# Design review of a nanobody against a Rho-binding antiterminator

Target, a Rho-binding antiterminator from Oscillospiraceae: MKTYTVNQTEICIEGITRTTYGLTGETVEISDISLDREKVEALAERCSRLEVSECHLYDIVEDSYGLPL

Starting nanobody, numbered sequentially along the chain: QVQLQESGGGLVQPGGSLRLSCAASGSSIRGYLMGWYRQAPGKQREQVATIASVSFAKYADSVKGRFTISRDNAKNTVYLQMNSLKPEDTAVYYCNAEPLFSGDPEDDSWGQGTQVTVSS

Predicted structure:
Amino acid sequence: MKTYTVNQTEICIEGITRTTYGLTGETVEISDISLDREKVEALAERCSRLEVSECHLYDIVEDSYGLPL
Amino acid sequence: QVQLQESGGGLVQPGGSLRLSCAASGSSIRGYLMGWYRQAPGKQREQVATIASVSFAKYADSVKGRFTISRDNAKNTVYLQMNSLKPEDTAVYYCNAEPLFSGDPEDDSWGQGTQVTVSS
Repeated sequence: MKTYTVNQTEICIEGITRTTYGLTGETVEISDISLDREKVEALAERCSRLEVSECHLYDIVEDSYGLPL
Repeated sequence: QVQLQESGGGLVQPGGSLRLSCAASGSSIRGYLMGWYRQAPGKQREQVATIASVSFAKYADSVKGRFTISRDNAKNTVYLQMNSLKPEDTAVYYCNAEPLFSGDPEDDSWGQGTQVTVSS
């Protein structure tokens, strides 16, 4: 059973702190997926509902790389 | 919004094969859970196959081993290869796009459907 949760990281760009969001699974952690918490929450819920295996999670995130989601 | 157009349906004999296509426009299919659903007369619409990335697909038990879903992000198109077709596969097949990064159901998109008929 695969359950994913949202993680957060603070980054500093030109003196301004930003919170970025990623996914945490049982054995993997992907940071800095998006600055938009709601988008990453939706992804976490979707990947949990679909029972996406952790090895495929990287493929899903990489497919979204560079998209303004 | 992504717009979806299915094609490739038709009449085929039992044991035959068809390949359905779902061409997307208006937006890239990257970042979407793409899927094929079907609805036979008098039945509820059911999930046939979904694909979240080029390497992650899931299938209904009734089609495993016979159907293959694939996606071509460069062509913005999703395919359903249907082999060993049976009369019970007769239905209208719909393409669906569900955004992976949105929980809003109004962001989901559906095609108009393509008829697949399997009969002697």

All structures and binding effects here are computed estimates that would need confirming by experiment.

1. The first variant changed L to G at position 100 and G to F at position 103, in CDR3 of a starting design with no reliable pose. Carrying these mutations, the binder was predicted to interact more weakly than its parent. It too lacked a dependable pose, so no contacts explained the drop.

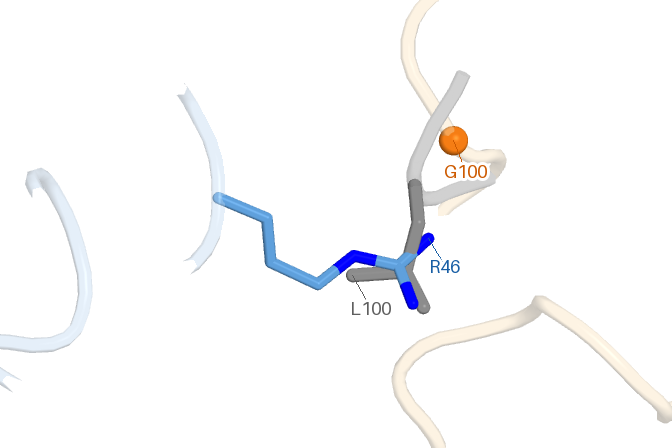
Position 100, L to G, near target R46, with the parent overlaid on the variant's pose (old side chain gray, new orange, target blue). Dashes in these pictures mark polar contacts in a single prediction; the text counts only contacts that most of the models share.

2. Next came G to L at position 31, in CDR1, where the parent had no assignable contacts. With it applied, predicted binding was enhanced, and this variant became the parent. The binder now had a defined pose, with L31 against target S64 and L67. Leucine probably supplied a hydrophobic anchor that glycine could not.

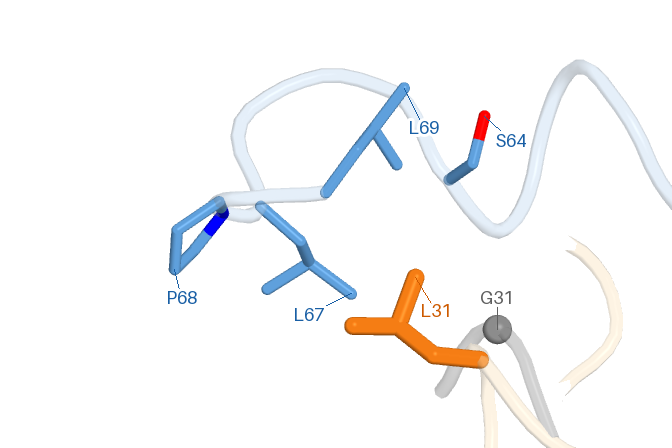
Position 31, G to L, with target S64, L67, P68 and L69.

3. This variant combined S to D at position 28, S to G at 55, F to Y at 56 and P to D at 99. S28 had grazed target L67, while S55 and the P99 backbone had hydrogen-bonded to target D59 and R46, respectively. F56 had rested on target L50, V52 and H56. The computed verdict was much worse binding. The pose became uncertain, and no single mutation could be blamed.

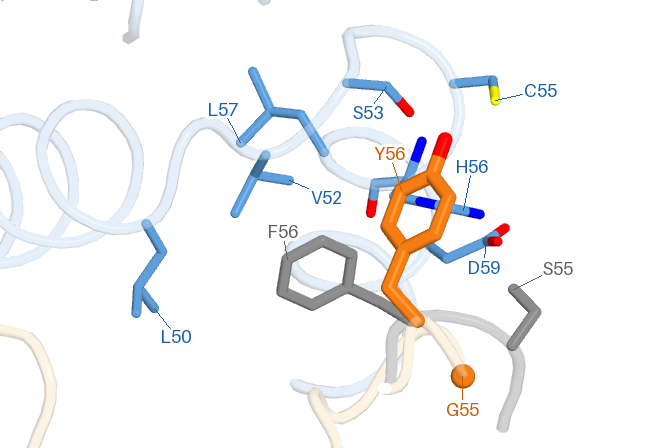
F to Y at 56 and S to G at 55, overlaid on the parent's pose near target L50, V52, H56 and D59.

4. F to V at position 56 was paired with F to W at 101. F56 had covered target L50, V52 and H56, and F101 had nestled among target K39, L43, S64 and L69. The modelled interaction was far weaker than the parent's. No reliable pose remained, and the effects of shrinking one aromatic residue and enlarging the other were inseparable.

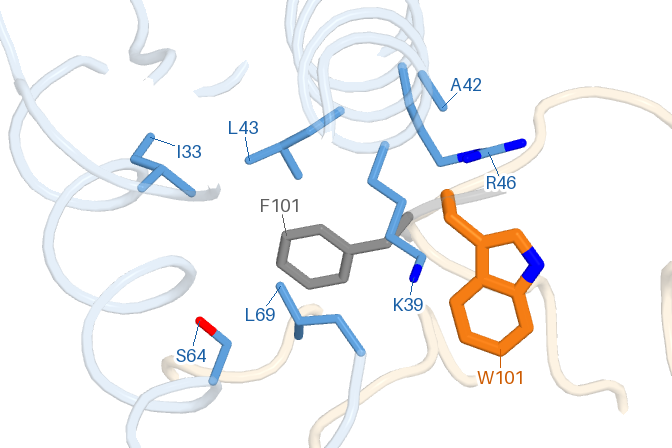
F to W at 101, overlaid on the parent's pose near target I33, K39, L43 and L69.

5. The sole mutation was A to G at position 52, a CDR2 residue touching target I60. Predicted binding was sharply reduced. The pose was no longer dependable, perhaps because glycine removed a small hydrophobic contact and loosened the loop.

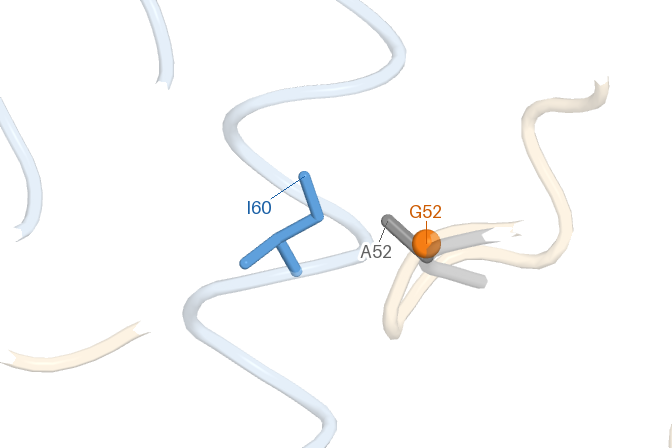
A to G at 52, overlaid on the parent's pose beside target I60.

6. The mutations were L to G at position 31, A to L at 52, F to W at 101 and D to I at 108. L31 had contacted target S64 and L67, A52 target I60, and F101 target K39, L43, S64 and L69; D108 had no consistent partner. The predicted verdict was much worse binding. The pose was unresolved, plausibly because G31 was back, although the other mutations may have contributed.

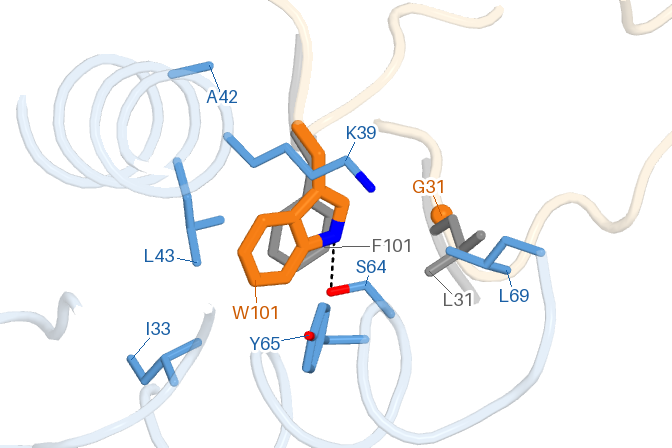
F to W at 101 and L to G at 31, with target I33, L43, S64 and L69.

7. A to L at position 52 was made alone, replacing the alanine against target I60. The computed interaction roughly matched that of the parent, which was retained. L52 reached target V52 as well as I60, while binder F56 lost target L50. The site seemed to have room for leucine, with one hydrophobic contact traded for another.

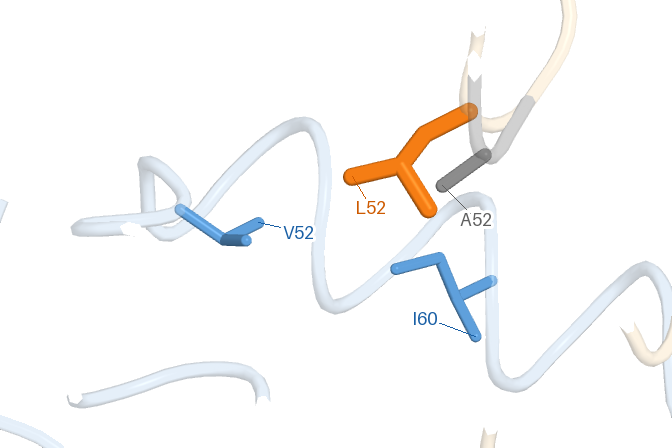
A to L at 52, with target V52 and I60.

8. G to K at position 103 replaced a glycine that had brushed target A42 and R46. Predicted binding was about maintained, and the parent stayed. K103 lay along target E41, A42 and E45, forming a salt bridge with E41. That gain was possibly offset, since binder L100 lost its packing and backbone hydrogen bond with target R46, and binder F56 left target L50.

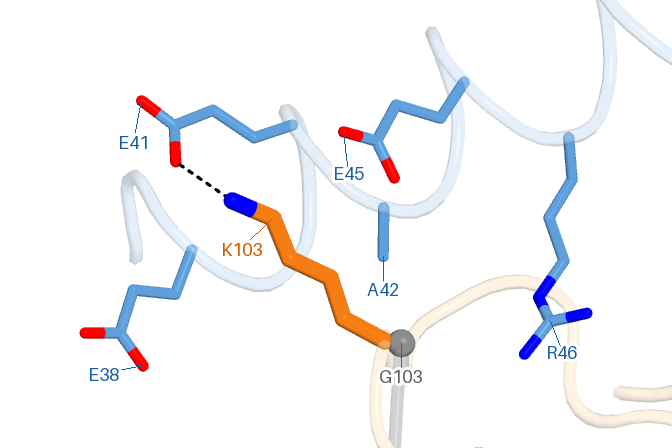
G to K at 103, with target E41, A42, E45 and R46.

9. S to Y at position 28 accompanied F to L at 56. S28 had skimmed target L67, and F56 had leaned on target L50, V52 and H56. In the prediction, binding worsened greatly. Without a trustworthy pose, the contacts offered no explanation.

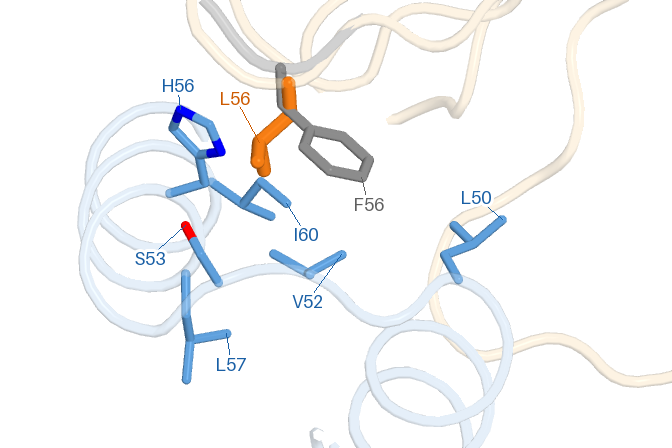
F to L at 56, overlaid on the parent's pose near target L50, V52 and H56.

10. CDR2 received A to V at position 52, S to E at 53, S to T at 55 and F to I at 56. The old residues had touched target I60 (A52), D59 (S55), and L50, V52 and H56 (F56), with S53 just reaching target D59, I60 and D63. The modelled interaction was far weaker than the parent's. The pose was indeterminate; repulsion between E53 and the target's aspartates was one untested possibility.

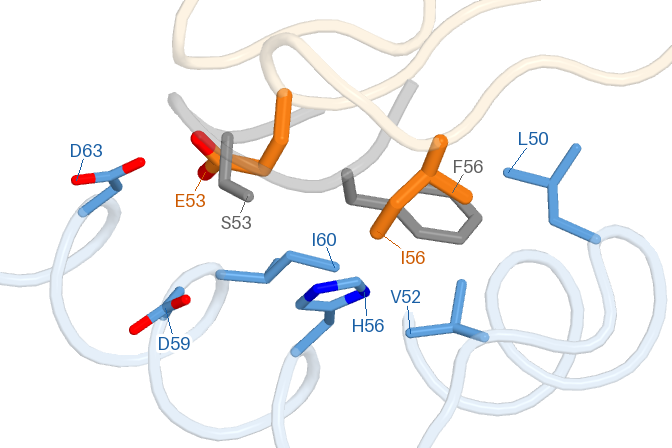
F to I at 56 and S to E at 53, with target H56, D59, I60 and D63.

11. This variant changed K to S at position 58, F to L at 101 and S to W at 102. K58 had hydrogen-bonded to the target L50 backbone, F101 had sat among target K39, L43, S64 and L69, and the S102 backbone had bonded to target R46. Expected binding was greatly reduced. No firm pose emerged, and losing either the lysine's reach or the aromatic ring could have contributed.

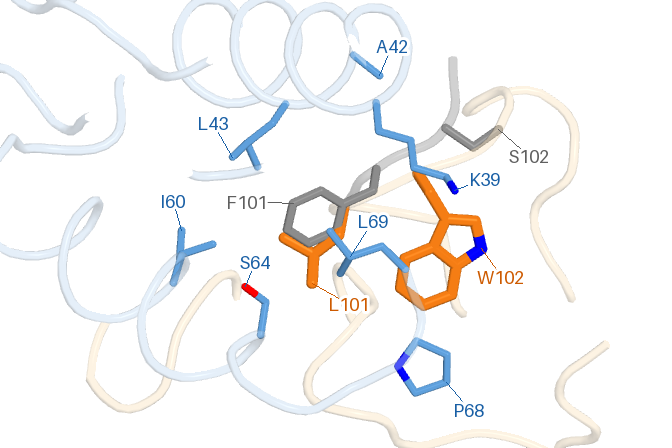
F to L at 101 and S to W at 102, overlaid on the parent's pose near target K39, L43 and L69.

12. The mutations were A to R at position 52, S to R at 102 and G to F at 103. A52 had touched target I60, the S102 backbone had bonded to target R46, and G103 had grazed target A42 and R46. The computed verdict was much worse binding. The pose was unreliable. Arginine may have suited neither the nonpolar patch at target I60 nor the positive charge of target R46.

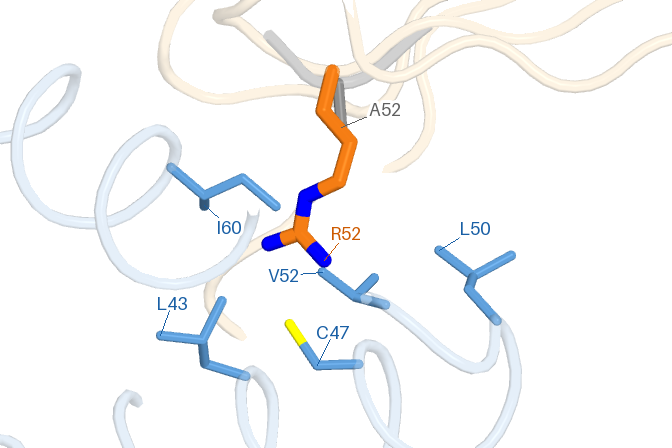
A to R at 52, overlaid on the parent's pose near target L43, L50, V52 and I60.

13. L to F at position 31 replaced the leucine against target S64 and L67. Carrying it, the binder was predicted to interact far more weakly. The pose dissolved into uncertainty. Since glycine had also fared poorly here, the site apparently favored leucine's size and shape over a rigid ring.

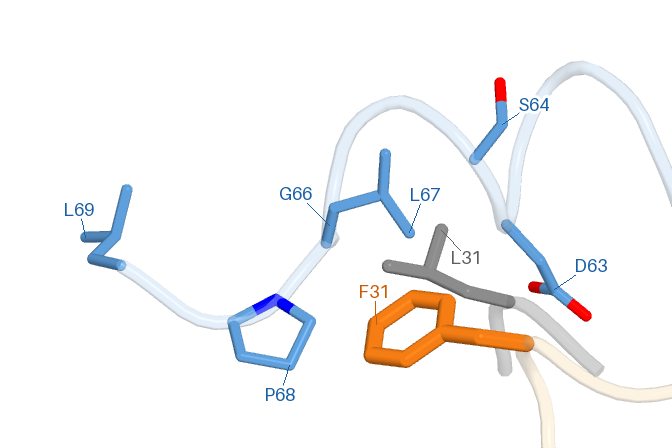
L to F at 31, with target D63, S64, L67 and L69.

14. This variant combined S to D at position 28, F to W at 101 and S to H at 102. S28 had brushed target L67, F101 had contacted target K39, L43, S64 and L69, and the S102 backbone had bonded to target R46. Predicted binding was enhanced, making this the parent.

D28 settled against target L67, H102 kept the backbone bond, and W101 added target I33 to the phenylalanine's contacts. Binder F56 lost target L50, while E98's packing and L100's backbone bond with target R46 disappeared. Tryptophan may have filled the pocket better, but it was not isolated, and both D28 and W101 had appeared in poorer combinations.

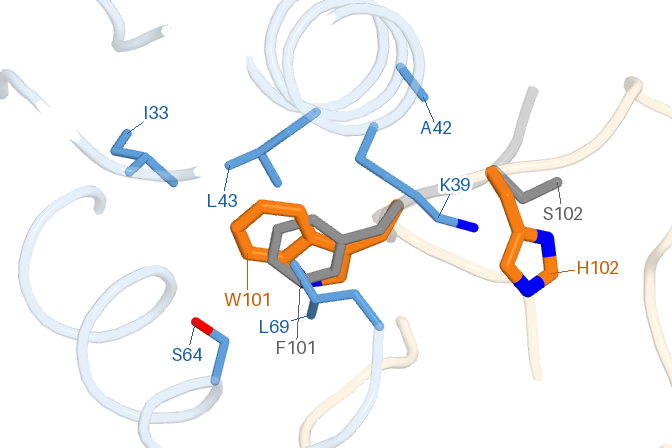
F to W at 101 and S to H at 102, with target I33, K39, L43 and L69.

15. Next were A to L at position 52, P to D at 99, L to M at 100 and H back to S at 102. A52 had touched target I60, the P99 and H102 backbones had bonded to target R46, and L100 had made a backbone-to-backbone hydrogen bond with target L43. The modelled verdict was improved binding, and the variant was carried forward. Those contacts persisted, and M100 additionally lay against target L43, R46 and L50. Its flexible hydrophobic chain was a plausible, though unisolated, contributor.

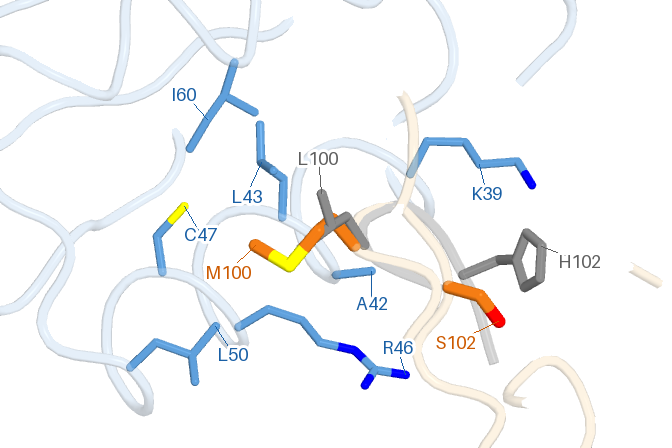
L to M at 100 and H to S at 102, with target L43, R46 and L50.

16. F to V at position 56 was made alone, where F56 now touched target V52 and H56. The predicted interaction about equalled the parent's, and the mutation was not kept. V56 contacted only target H56, suggesting that the ring was dispensable in this background.

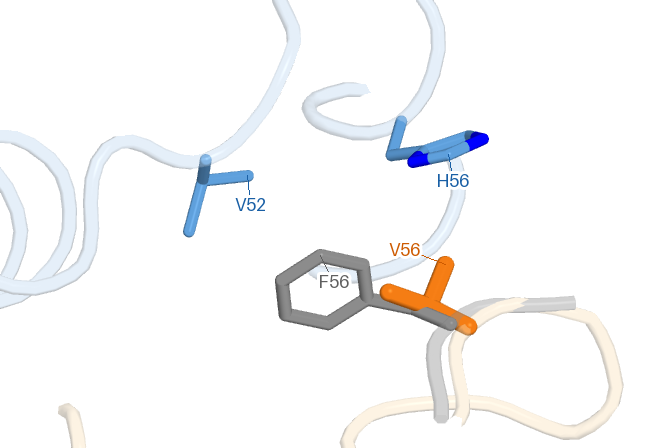
F to V at 56, with target V52 and H56.

17. F to D at position 56 was paired with D to I at 108. F56 had rested on target V52 and H56, and D108 by now formed a salt bridge with target R46. Computed binding was enhanced, giving a new parent. D56 both touched and hydrogen-bonded to target H56, while I108 had no consistent partner and binder M100 lost its backbone bond to target L43. A carboxylate may have suited the histidine, although neither mutation was tested alone.

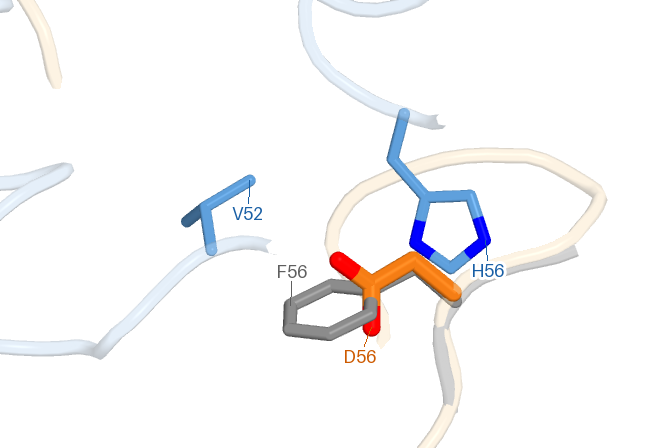
F to D at 56, with target V52 and H56.

18. The mutations were L to H at position 31, S to G at 55 and D to Y at 56. L31 had contacted target S64 and L67, while S55 and D56 had hydrogen-bonded to target D59 and H56, respectively. The predicted verdict was much worse binding. No dependable pose remained. Each mutation replaced a contacting side chain, so any could have contributed.

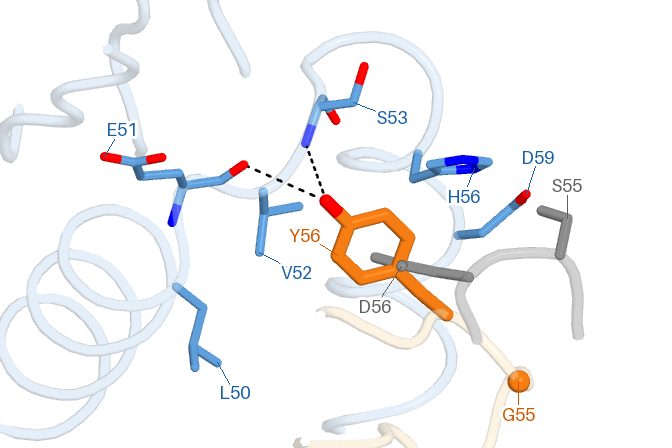
D to Y at 56 and S to G at 55, with target V52, H56 and D59.

The best design was variant 17, with a confident modelled interface and far better predicted binding than the start. It carried the mutations to D28, L31, L52, D56, D99, M100, W101 and I108.

Final sequence: QVQLQESGGGLVQPGGSLRLSCAASGSDIRLYLMGWYRQAPGKQREQVATILSVSDAKYADSVKGRFTISRDNAKNTVYLQMNSLKPEDTAVYYCNAEDMWSGDPEDISWGQGTQVTVSS

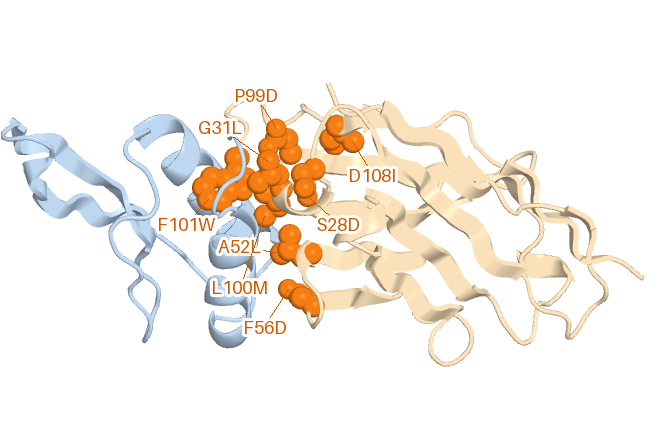
The final complex, target pale blue and binder pale orange, with side chains differing from the start as orange spheres.

Overall, the predictions favored hydrophobic anchors bordered by polar contacts. Leucine at binder position 31, against target S64 and L67, had the clearest support. The best design also placed a large aromatic at 101 among target I33, K39, L43, S64 and L69, and methionine at 100 across target L43, R46 and L50. At 52, alanine or leucine suited target I60.

Target R46 was the polar hub, bonding to the binder backbone at 99, 102 and 104, while binder E98 formed salt bridges with target R46 and R49. Binder S55, D56, K58 and framework R71 paired with target D59, H56, the L50 backbone and D63, respectively, though their individual worth was not established.

The predictions argued against glycine or phenylalanine at 31 and glycine at 52, and a salt bridge from 103 brought no net gain. Arginine at 52 or 102, glutamate at 53, and glycine at 55 with tyrosine at 56 warranted caution only as parts of poor combinations, since several other mutations from such combinations ended up in the best design.